# Substitutions in an antibody Fv directed at a DUF771 domain-containing protein

The target was a DUF771 domain-containing protein.

Target sequence: MAATVQVVIDETYLQKEVSRQVNERLADMGIGTWWDMKRLQYETSRSYDWLIEYVICDPRVQKFAKQKNNRWLFKAKEMKEFLNKYFEEL

Starting Fv, numbered sequentially along each chain: VH: EVQLVESGGGLVQPGKSLKLSCEASGFSISNRLMHWVRQAPGRGLESVAYIFGYRNIMKYADAVKGRFTVSRDNAKNLLFLQMNILKSEDTAMYYCARLPHLGNYWGQGTMVTVSS VL: DIQMTQSPSSLPASLGDRVTINCQASQDVDYLLNWYQQKPGKAPKLLIYYVDNLEDGVPSRFSGSGSGRDSSFTISSLESEDIGSYYCQQRLDMLRTFGPGTKLEIK

Predicted structure:
Amino acid sequence: MAATVQVVIDETYLQKEVSRQVNERLADMGIGTWWDMKRLQYETSRSYDWLIEYVICDPRVQKFAKQKNNRWLFKAKEMKEFLNKYFEEL
Amino acid sequence: EVQLVESGGGLVQPGKSLKLSCEASGFSISNRLMHWVRQAPGRGLESVAYIFGYRNIMKYADAVKGRFTVSRDNAKNLLFLQMNILKSEDTAMYYCARLPHLGNYWGQGTMVTVSS
Amino acid sequence: DIQMTQSPSSLPASLGDRVTINCQASQDVDYLLNWYQQKPGKAPKLLIYYVDNLEDGVPSRFSGSGSGRDSSFTISSLESEDIGSYYCQQRLDMLRTFGPGTKLEIK
């Protein structure tokens, strides 16, 4: 009697992997991944003025921060990376 | 302790120039948000200009745009206001200030009088 | 620039009165608004930050409220040391702009 091998695809794994790759590609494209000042305050639990004084003035942050129409905008990925490093410097 | 000391005020004729200085001590002005604010005699407070960040982002009130220039010398911890083409309406006490909530500091001011 | 207005421009009041000063901005400044007191010949003193937070050492008779374009400042019971000029200031734009001021006088 010949042995038969069947391959069963795990639908849950496939859905998770597709979702991960879509999210990764969207992050690489930079679509919808800017933070405003309110988001930065939420993520850091710091006041508007504290962030101006200690974060936004940092030369590393100035490379990916812009102010337009009295509103601050930050590239989300770069800000997350900066904040992880900044936490270790505290 | 944080101190801000303005200097360079005086009596000047319309159309002339004047340069104000502000010496900071107790903190570094490098990359900080720093302000010039003025108050005409018997009048309210009016923001004049700011300078911010290592790129020296600058903005001016409409009344002084094109005539005034803010700058700083980070090594000497000095903030400057170059005032050109002075008008009688520029007569005011001029303050340098650091105005984040966590460190709201003002100098004592230097008086500028623009009169014939 | 963000334009700021205040009313009234002059406010004569009696000791013990409840007094209120109004401030309006030309655009929505959210909660990013301060109140200052200035005595003659002195630099302004911060009283209230972020609309309704008292600065350390400021008496509890001072309060603030509002948001967006409209804010108010209240002294619940006027005392003689409260004489001076009061200014609102927006903090949204780094070019800080102030209201024209309200002169508070004891009648």

No binder was made or assayed; all structures and binding effects are computed predictions.

## 1. Heavy-chain N31R

The heavy-chain N31R substitution seemed to hurt predicted binding. N31 had rested against target C57, and the variant could not be placed reliably on the target. The long, charged arginine may have fitted poorly among the starting loops. The starting design remained the running best.

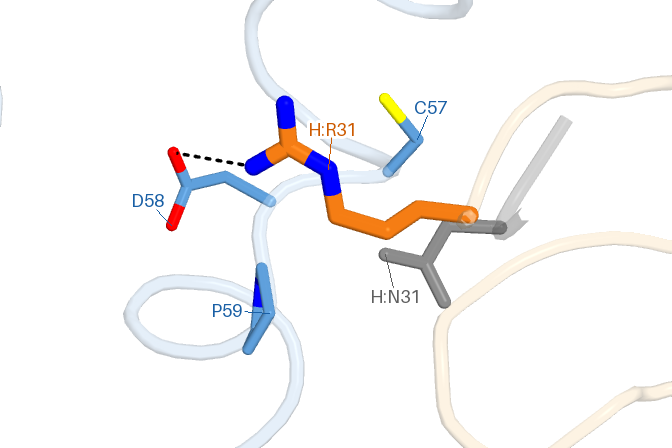
Heavy-chain N31R near target C57, D58 and P59, with the old side chain gray, the new one orange and target residues blue. In every panel, a dashed line is a polar contact in that particular model; the text follows the consensus of the predictions, so the two can differ.

## 2. Heavy-chain L33K; light-chain Y50P and L92R

With heavy-chain L33K and light-chain Y50P and L92R, predicted recognition of the target was poorer. Light-chain Y50 had contacted target S47 and hydrogen-bonded to both the backbone and side chain of D49. The light-chain L92 backbone had bonded to target Y48, while heavy-chain L33 had only grazed I52. Proline lacks tyrosine's aromatic ring and hydroxyl, a plausible cost, but no dependable structure emerged to distinguish the three effects.

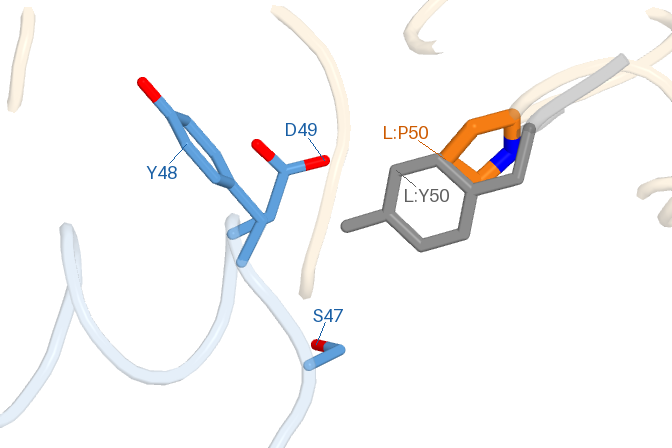
Light-chain Y50P, superposed on the earlier pose, beside target S47, Y48 and D49.

## 3. Heavy-chain G53R, Y54L and R98N

Introducing heavy-chain G53R, Y54L and R98N gave a decline in predicted binding. G53 had lain at the edge of target Q62, Y54 had packed against P59 and Q62, and R98 had formed a salt bridge with target E53. The new binding mode was uncertain. Neutral asparagine could not preserve the ion pair, and replacing glycine with arginine may have crowded CDR-H2.

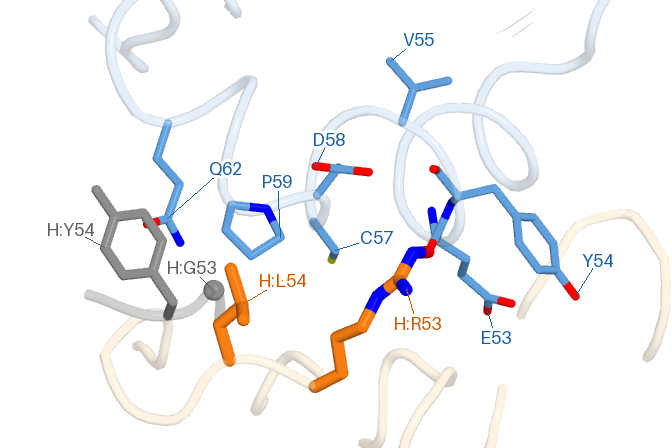
Heavy-chain Y54L and G53R near target E53, C57, P59 and Q62.

## 4. Heavy-chain R55Q and I57F; light-chain R91I

For heavy-chain R55Q and I57F with light-chain R91I, predicted binding improved greatly relative to the running best. Heavy-chain F57 packed against target Q62, which isoleucine had scarcely reached, while Q55 gave up arginine's hydrogen bond to the Q62 backbone. In the light chain, I91 lost the salt bridge to target D49, and Y50 lost a hydrogen bond to D49 but gained contact with Y48. Heavy-chain L102 also came against D49.

Better packing may have outweighed the lost polar contacts, although no single substitution could be credited. All three were carried forward.

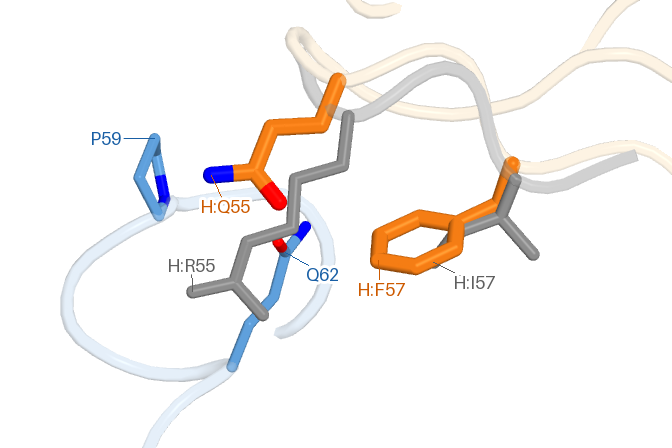
Heavy-chain R55Q and I57F beside target P59 and Q62, with the old binder superposed on the new pose.

## 5. Heavy-chain P100S

In the model, the heavy-chain P100S variant appeared to bind more strongly than the running best. The CDR-H3 proline had packed against target D49 and E53. Serine kept the D49 contact and hydrogen-bonded to E53, suggesting that a small donor suited this acidic patch better than proline, which has no donor group. Elsewhere, heavy-chain Q55 settled against target Q62, and light-chain Y50 recovered its bond to D49. P100S was retained.

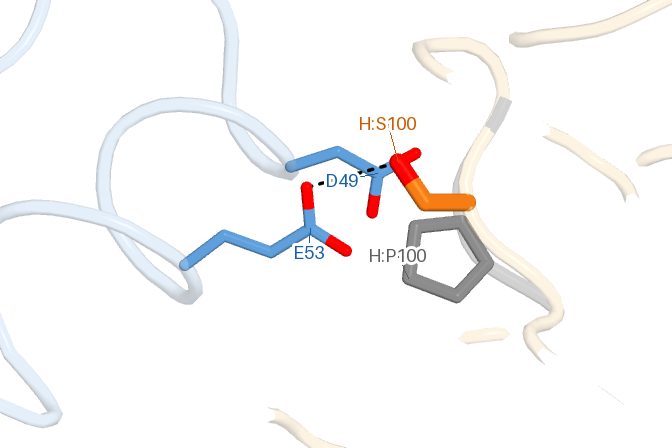
Heavy-chain P100S beside target D49 and E53.

## 6. Heavy-chain L33I; light-chain I91T and L92M

All told, the variant with heavy-chain L33I and light-chain I91T and L92M was predicted to bind more weakly. Heavy-chain I33 still touched target I52, and light-chain position 91 remained marginal. Light-chain M92 kept target N70 and gained a backbone hydrogen bond to Y48 but lost R71, while light-chain Y50 stopped packing against D49. Because heavy-chain R32 and Y54 gained packing, the contacts did not clearly explain the decline.

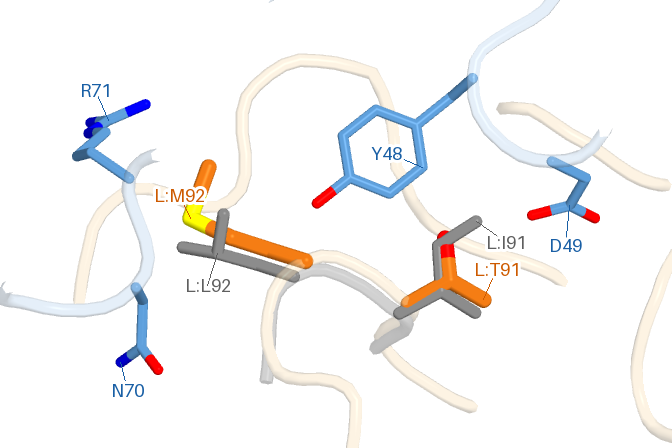
Light-chain L92M and I91T near target Y48, D49, N70 and R71.

## 7. Heavy-chain F52Y and Q55V; light-chain L92Q

Combining heavy-chain F52Y and Q55V with light-chain L92Q seemed to impair modelled binding. Heavy-chain F52 had contacted target I52, I56, C57 and W72, whereas tyrosine reached only C57; its hydroxyl may have been awkward against this nonpolar patch. Heavy-chain V55 lost glutamine's hydrogen bond and packing with target Q62. Light-chain Q92, like methionine before it, exchanged contact with target R71 for a backbone bond to Y48. Design 5 remained the running best.

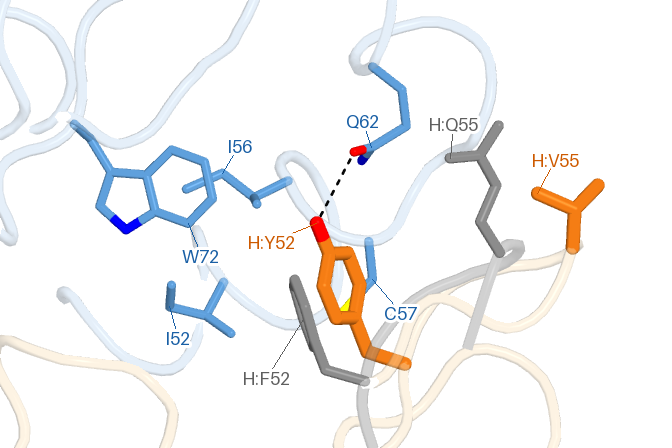
Heavy-chain F52Y and Q55V with target I52, I56, C57, Q62 and W72.

## 8. Heavy-chain L33E and R98S; light-chain Q27L

In the variant carrying heavy-chain L33E and R98S and light-chain Q27L, computed recognition was poorer. Heavy-chain E33 hydrogen-bonded to target Y48 but brought a negative charge close to D49, and S98 lost the salt bridge to E53. Both changes probably worsened the charge match with this acidic helix. Light-chain position 27 stayed peripheral. The Fv also shifted, giving heavy-chain F57 new contacts while light-chain L32, Y50 and L92 each lost packing.

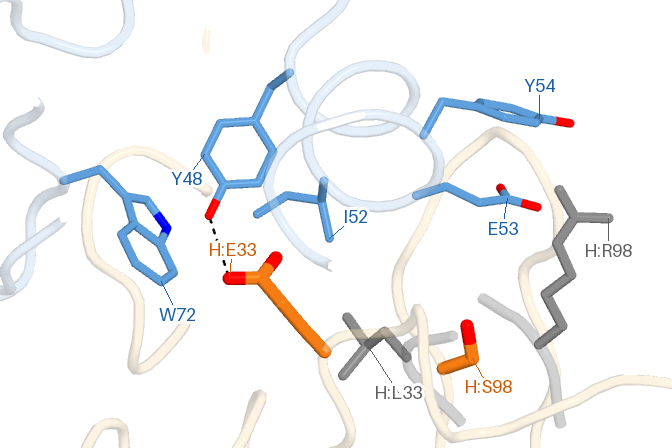
Heavy-chain L33E and R98S near target Y48, I52 and E53.

## 9. Light-chain Y31H, Y50F and R96F

Introducing light-chain Y31H, Y50F and R96F produced a steep decline in predicted binding. Y31 had hydrogen-bonded to target Q41, while Y50 and R96 had held target D49 through hydrogen bonds and a salt bridge. No reliable complex was obtained. Phenylalanine supplies neither a hydroxyl nor a charge, so the D49 carboxylate was probably deprived of two partners at once.

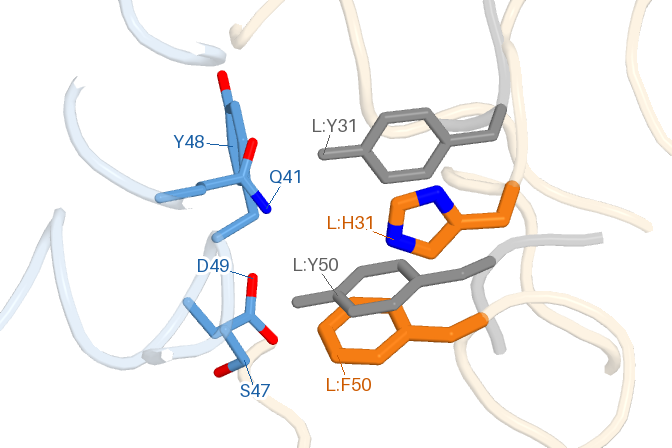
Light-chain Y50F and Y31H with target Q41, S47, Y48 and D49.

## 10. Heavy-chain Y54F and S100R; light-chain D93E

With heavy-chain Y54F and S100R and light-chain D93E, predicted binding deteriorated sharply from the running best. Heavy-chain Y54 had contacted target P59, S100 had engaged D49 and E53, and light-chain D93 had touched N70. The variant's placement was unresolved. S100R was the least conservative change and may have been too bulky despite its complementary charge, but it was not tested alone.

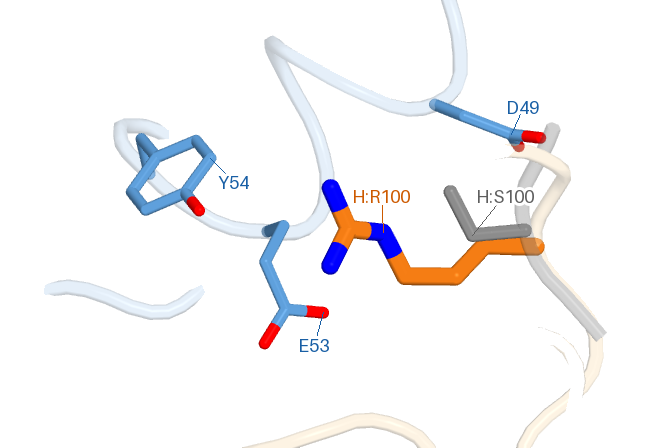
Heavy-chain S100R near target D49, E53 and Y54.

## 11. Heavy-chain N31R and F52S; light-chain V51A

The variant with heavy-chain N31R and F52S and light-chain V51A appeared, by prediction, to bind more strongly than the running best. Heavy-chain S52 kept only target C57 among phenylalanine's partners, and R31 lay against target Y54 instead of C57. Nearby in CDR-H1, R32 traded its salt bridge with target E53 for packing and hydrogen-bonded to target Y54, while the L33 backbone bonded to E53. Light-chain position 51 made no persistent contact before or after.

N31R alone had been unfavorable in design 1, so its effect probably depended on context; the smaller residue at heavy-chain 52 may have let CDR-H1 sit differently. All three substitutions were carried forward.

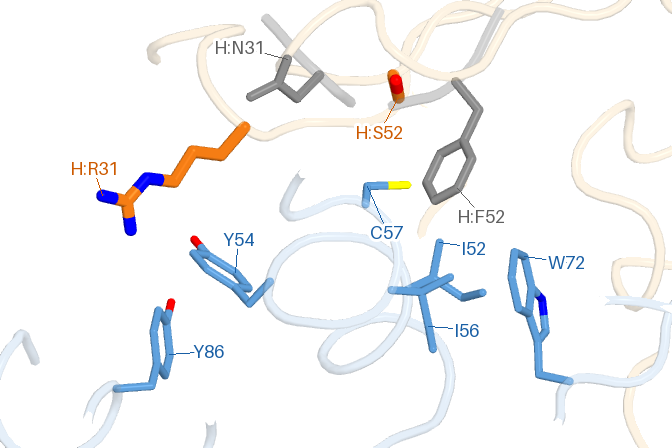
Heavy-chain F52S and N31R with target I52, Y54, I56, C57 and W72.

## 12. Heavy-chain H101T

Overall, the heavy-chain H101T variant was predicted to bind about as well as the running best. Threonine preserved the backbone hydrogen bond to target D49 and added a side-chain bond and packing there. However, heavy-chain S100 and light-chain Y50 lost contacts with the same aspartate, so gains and losses may have cancelled. H101 was kept.

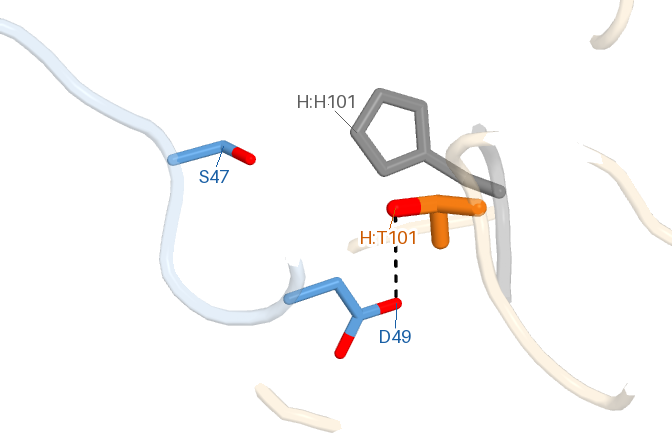
Heavy-chain H101T beside target S47 and D49.

## 13. Heavy-chain R31G, F57I and H101S

The heavy-chain R31G, F57I and H101S substitutions seemed to weaken predicted binding. G31 only brushed target Y54, and I57 retained target C57 but lost Q62 and W72. S101 added a hydrogen bond to target D49, while light-chain D28 lost its salt bridge with R71. Reduced packing by the smaller side chains was a plausible cause of the decline.

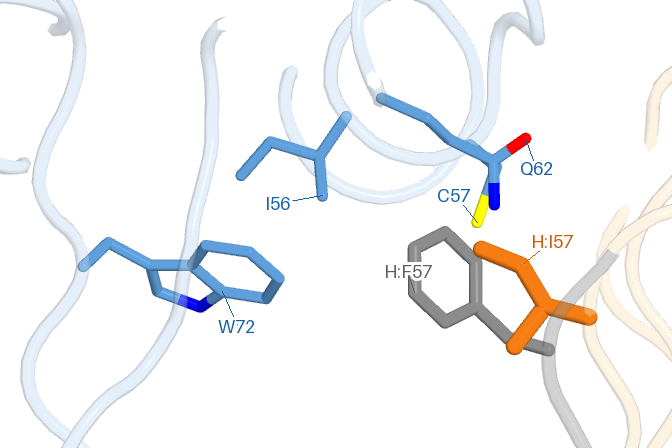
Heavy-chain F57I with target I56, C57, Q62 and W72.

## 14. Heavy-chain L33R, Q55E and F57I

In the heavy-chain L33R, Q55E and F57I variant, modelled recognition was much poorer. R33 formed salt bridges with target D49 and E53, replacing the L33 backbone bond to E53. Position 55 remained unengaged, I57 again lost target W72, and heavy-chain N56 lost its hydrogen bond and packing with Q62. The new ion pairs may not have repaid the cost of burying arginine and loosening CDR-H2.

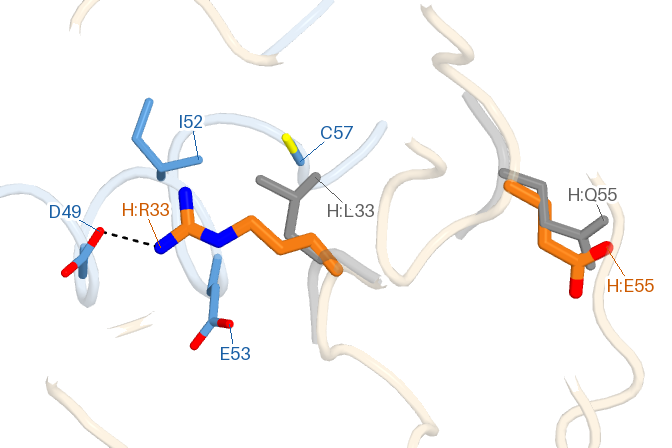
Heavy-chain L33R and Q55E with target D49, I52, E53 and C57.

## 15. Heavy-chain S52P; light-chain Y31M and R96H

Introducing heavy-chain S52P with light-chain Y31M and R96H lowered predicted binding. Heavy-chain P52 still touched target C57, but heavy-chain F57 withdrew from Q62 and W72. In the light chain, M31 lost the hydrogen bond to target Q41 and H96 lost the salt bridge to D49. As in design 9, these polar contacts may have mattered, although neither was changed in isolation.

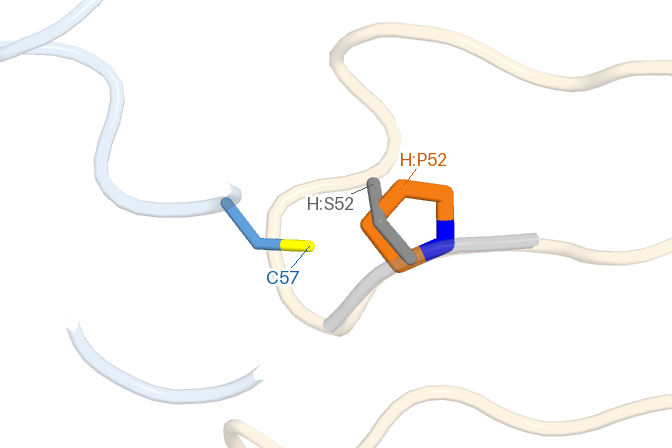
Heavy-chain S52P beside target C57.

## Final design and interface preferences

Design 11 was the best overall and was predicted to bind far better than the starting Fv. It carried heavy-chain N31R, F52S, R55Q, I57F and P100S, and light-chain V51A and R91I.

Final sequence: VH: EVQLVESGGGLVQPGKSLKLSCEASGFSISRRLMHWVRQAPGRGLESVAYISGYQNFMKYADAVKGRFTVSRDNAKNLLFLQMNILKSEDTAMYYCARLSHLGNYWGQGTMVTVSS VL: DIQMTQSPSSLPASLGDRVTINCQASQDVDYLLNWYQQKPGKAPKLLIYYADNLEDGVPSRFSGSGSGRDSSFTISSLESEDIGSYYCQQILDMLRTFGPGTKLEIK

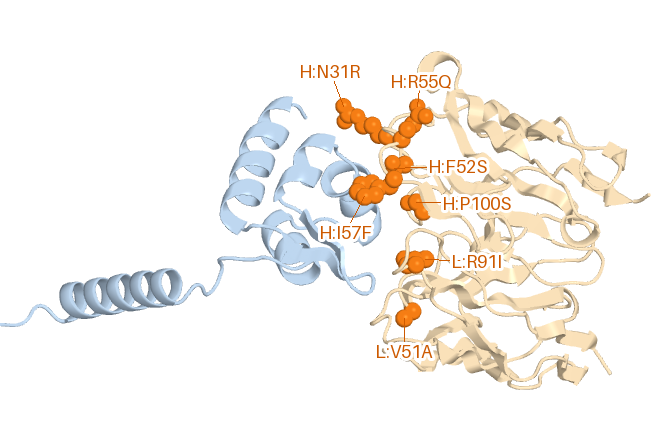
The final complex, with the target pale blue, the binder pale orange and side chains that differ from the start shown as orange spheres.

The predictions favored well-placed donors and positive charges around target D49 and E53: tyrosine at light-chain 50, arginine at light-chain 96 and heavy-chain 98, and a small polar residue at heavy-chain 100. Only the last preference was isolated by a single substitution. Heavy-chain 101, which bonded through its backbone, tolerated threonine.

Around these acidic residues, the models favored an aromatic heavy-chain 57 against target C57, Q62 and W72, and serine at heavy-chain 52 together with arginine at 31, which reached target Y54. In the light chain, they favored keeping Y31 at target Q41 and L92 against N70 and R71.

The predictions argued against combinations that stripped D49 of its light-chain Y50 or R96 partners, removed heavy-chain R98, shrank heavy-chain F57 or put arginine at heavy-chain 100. Every design that replaced heavy-chain L33, whether with isoleucine or a charge of either sign, also fared worse, even when it added salt bridges.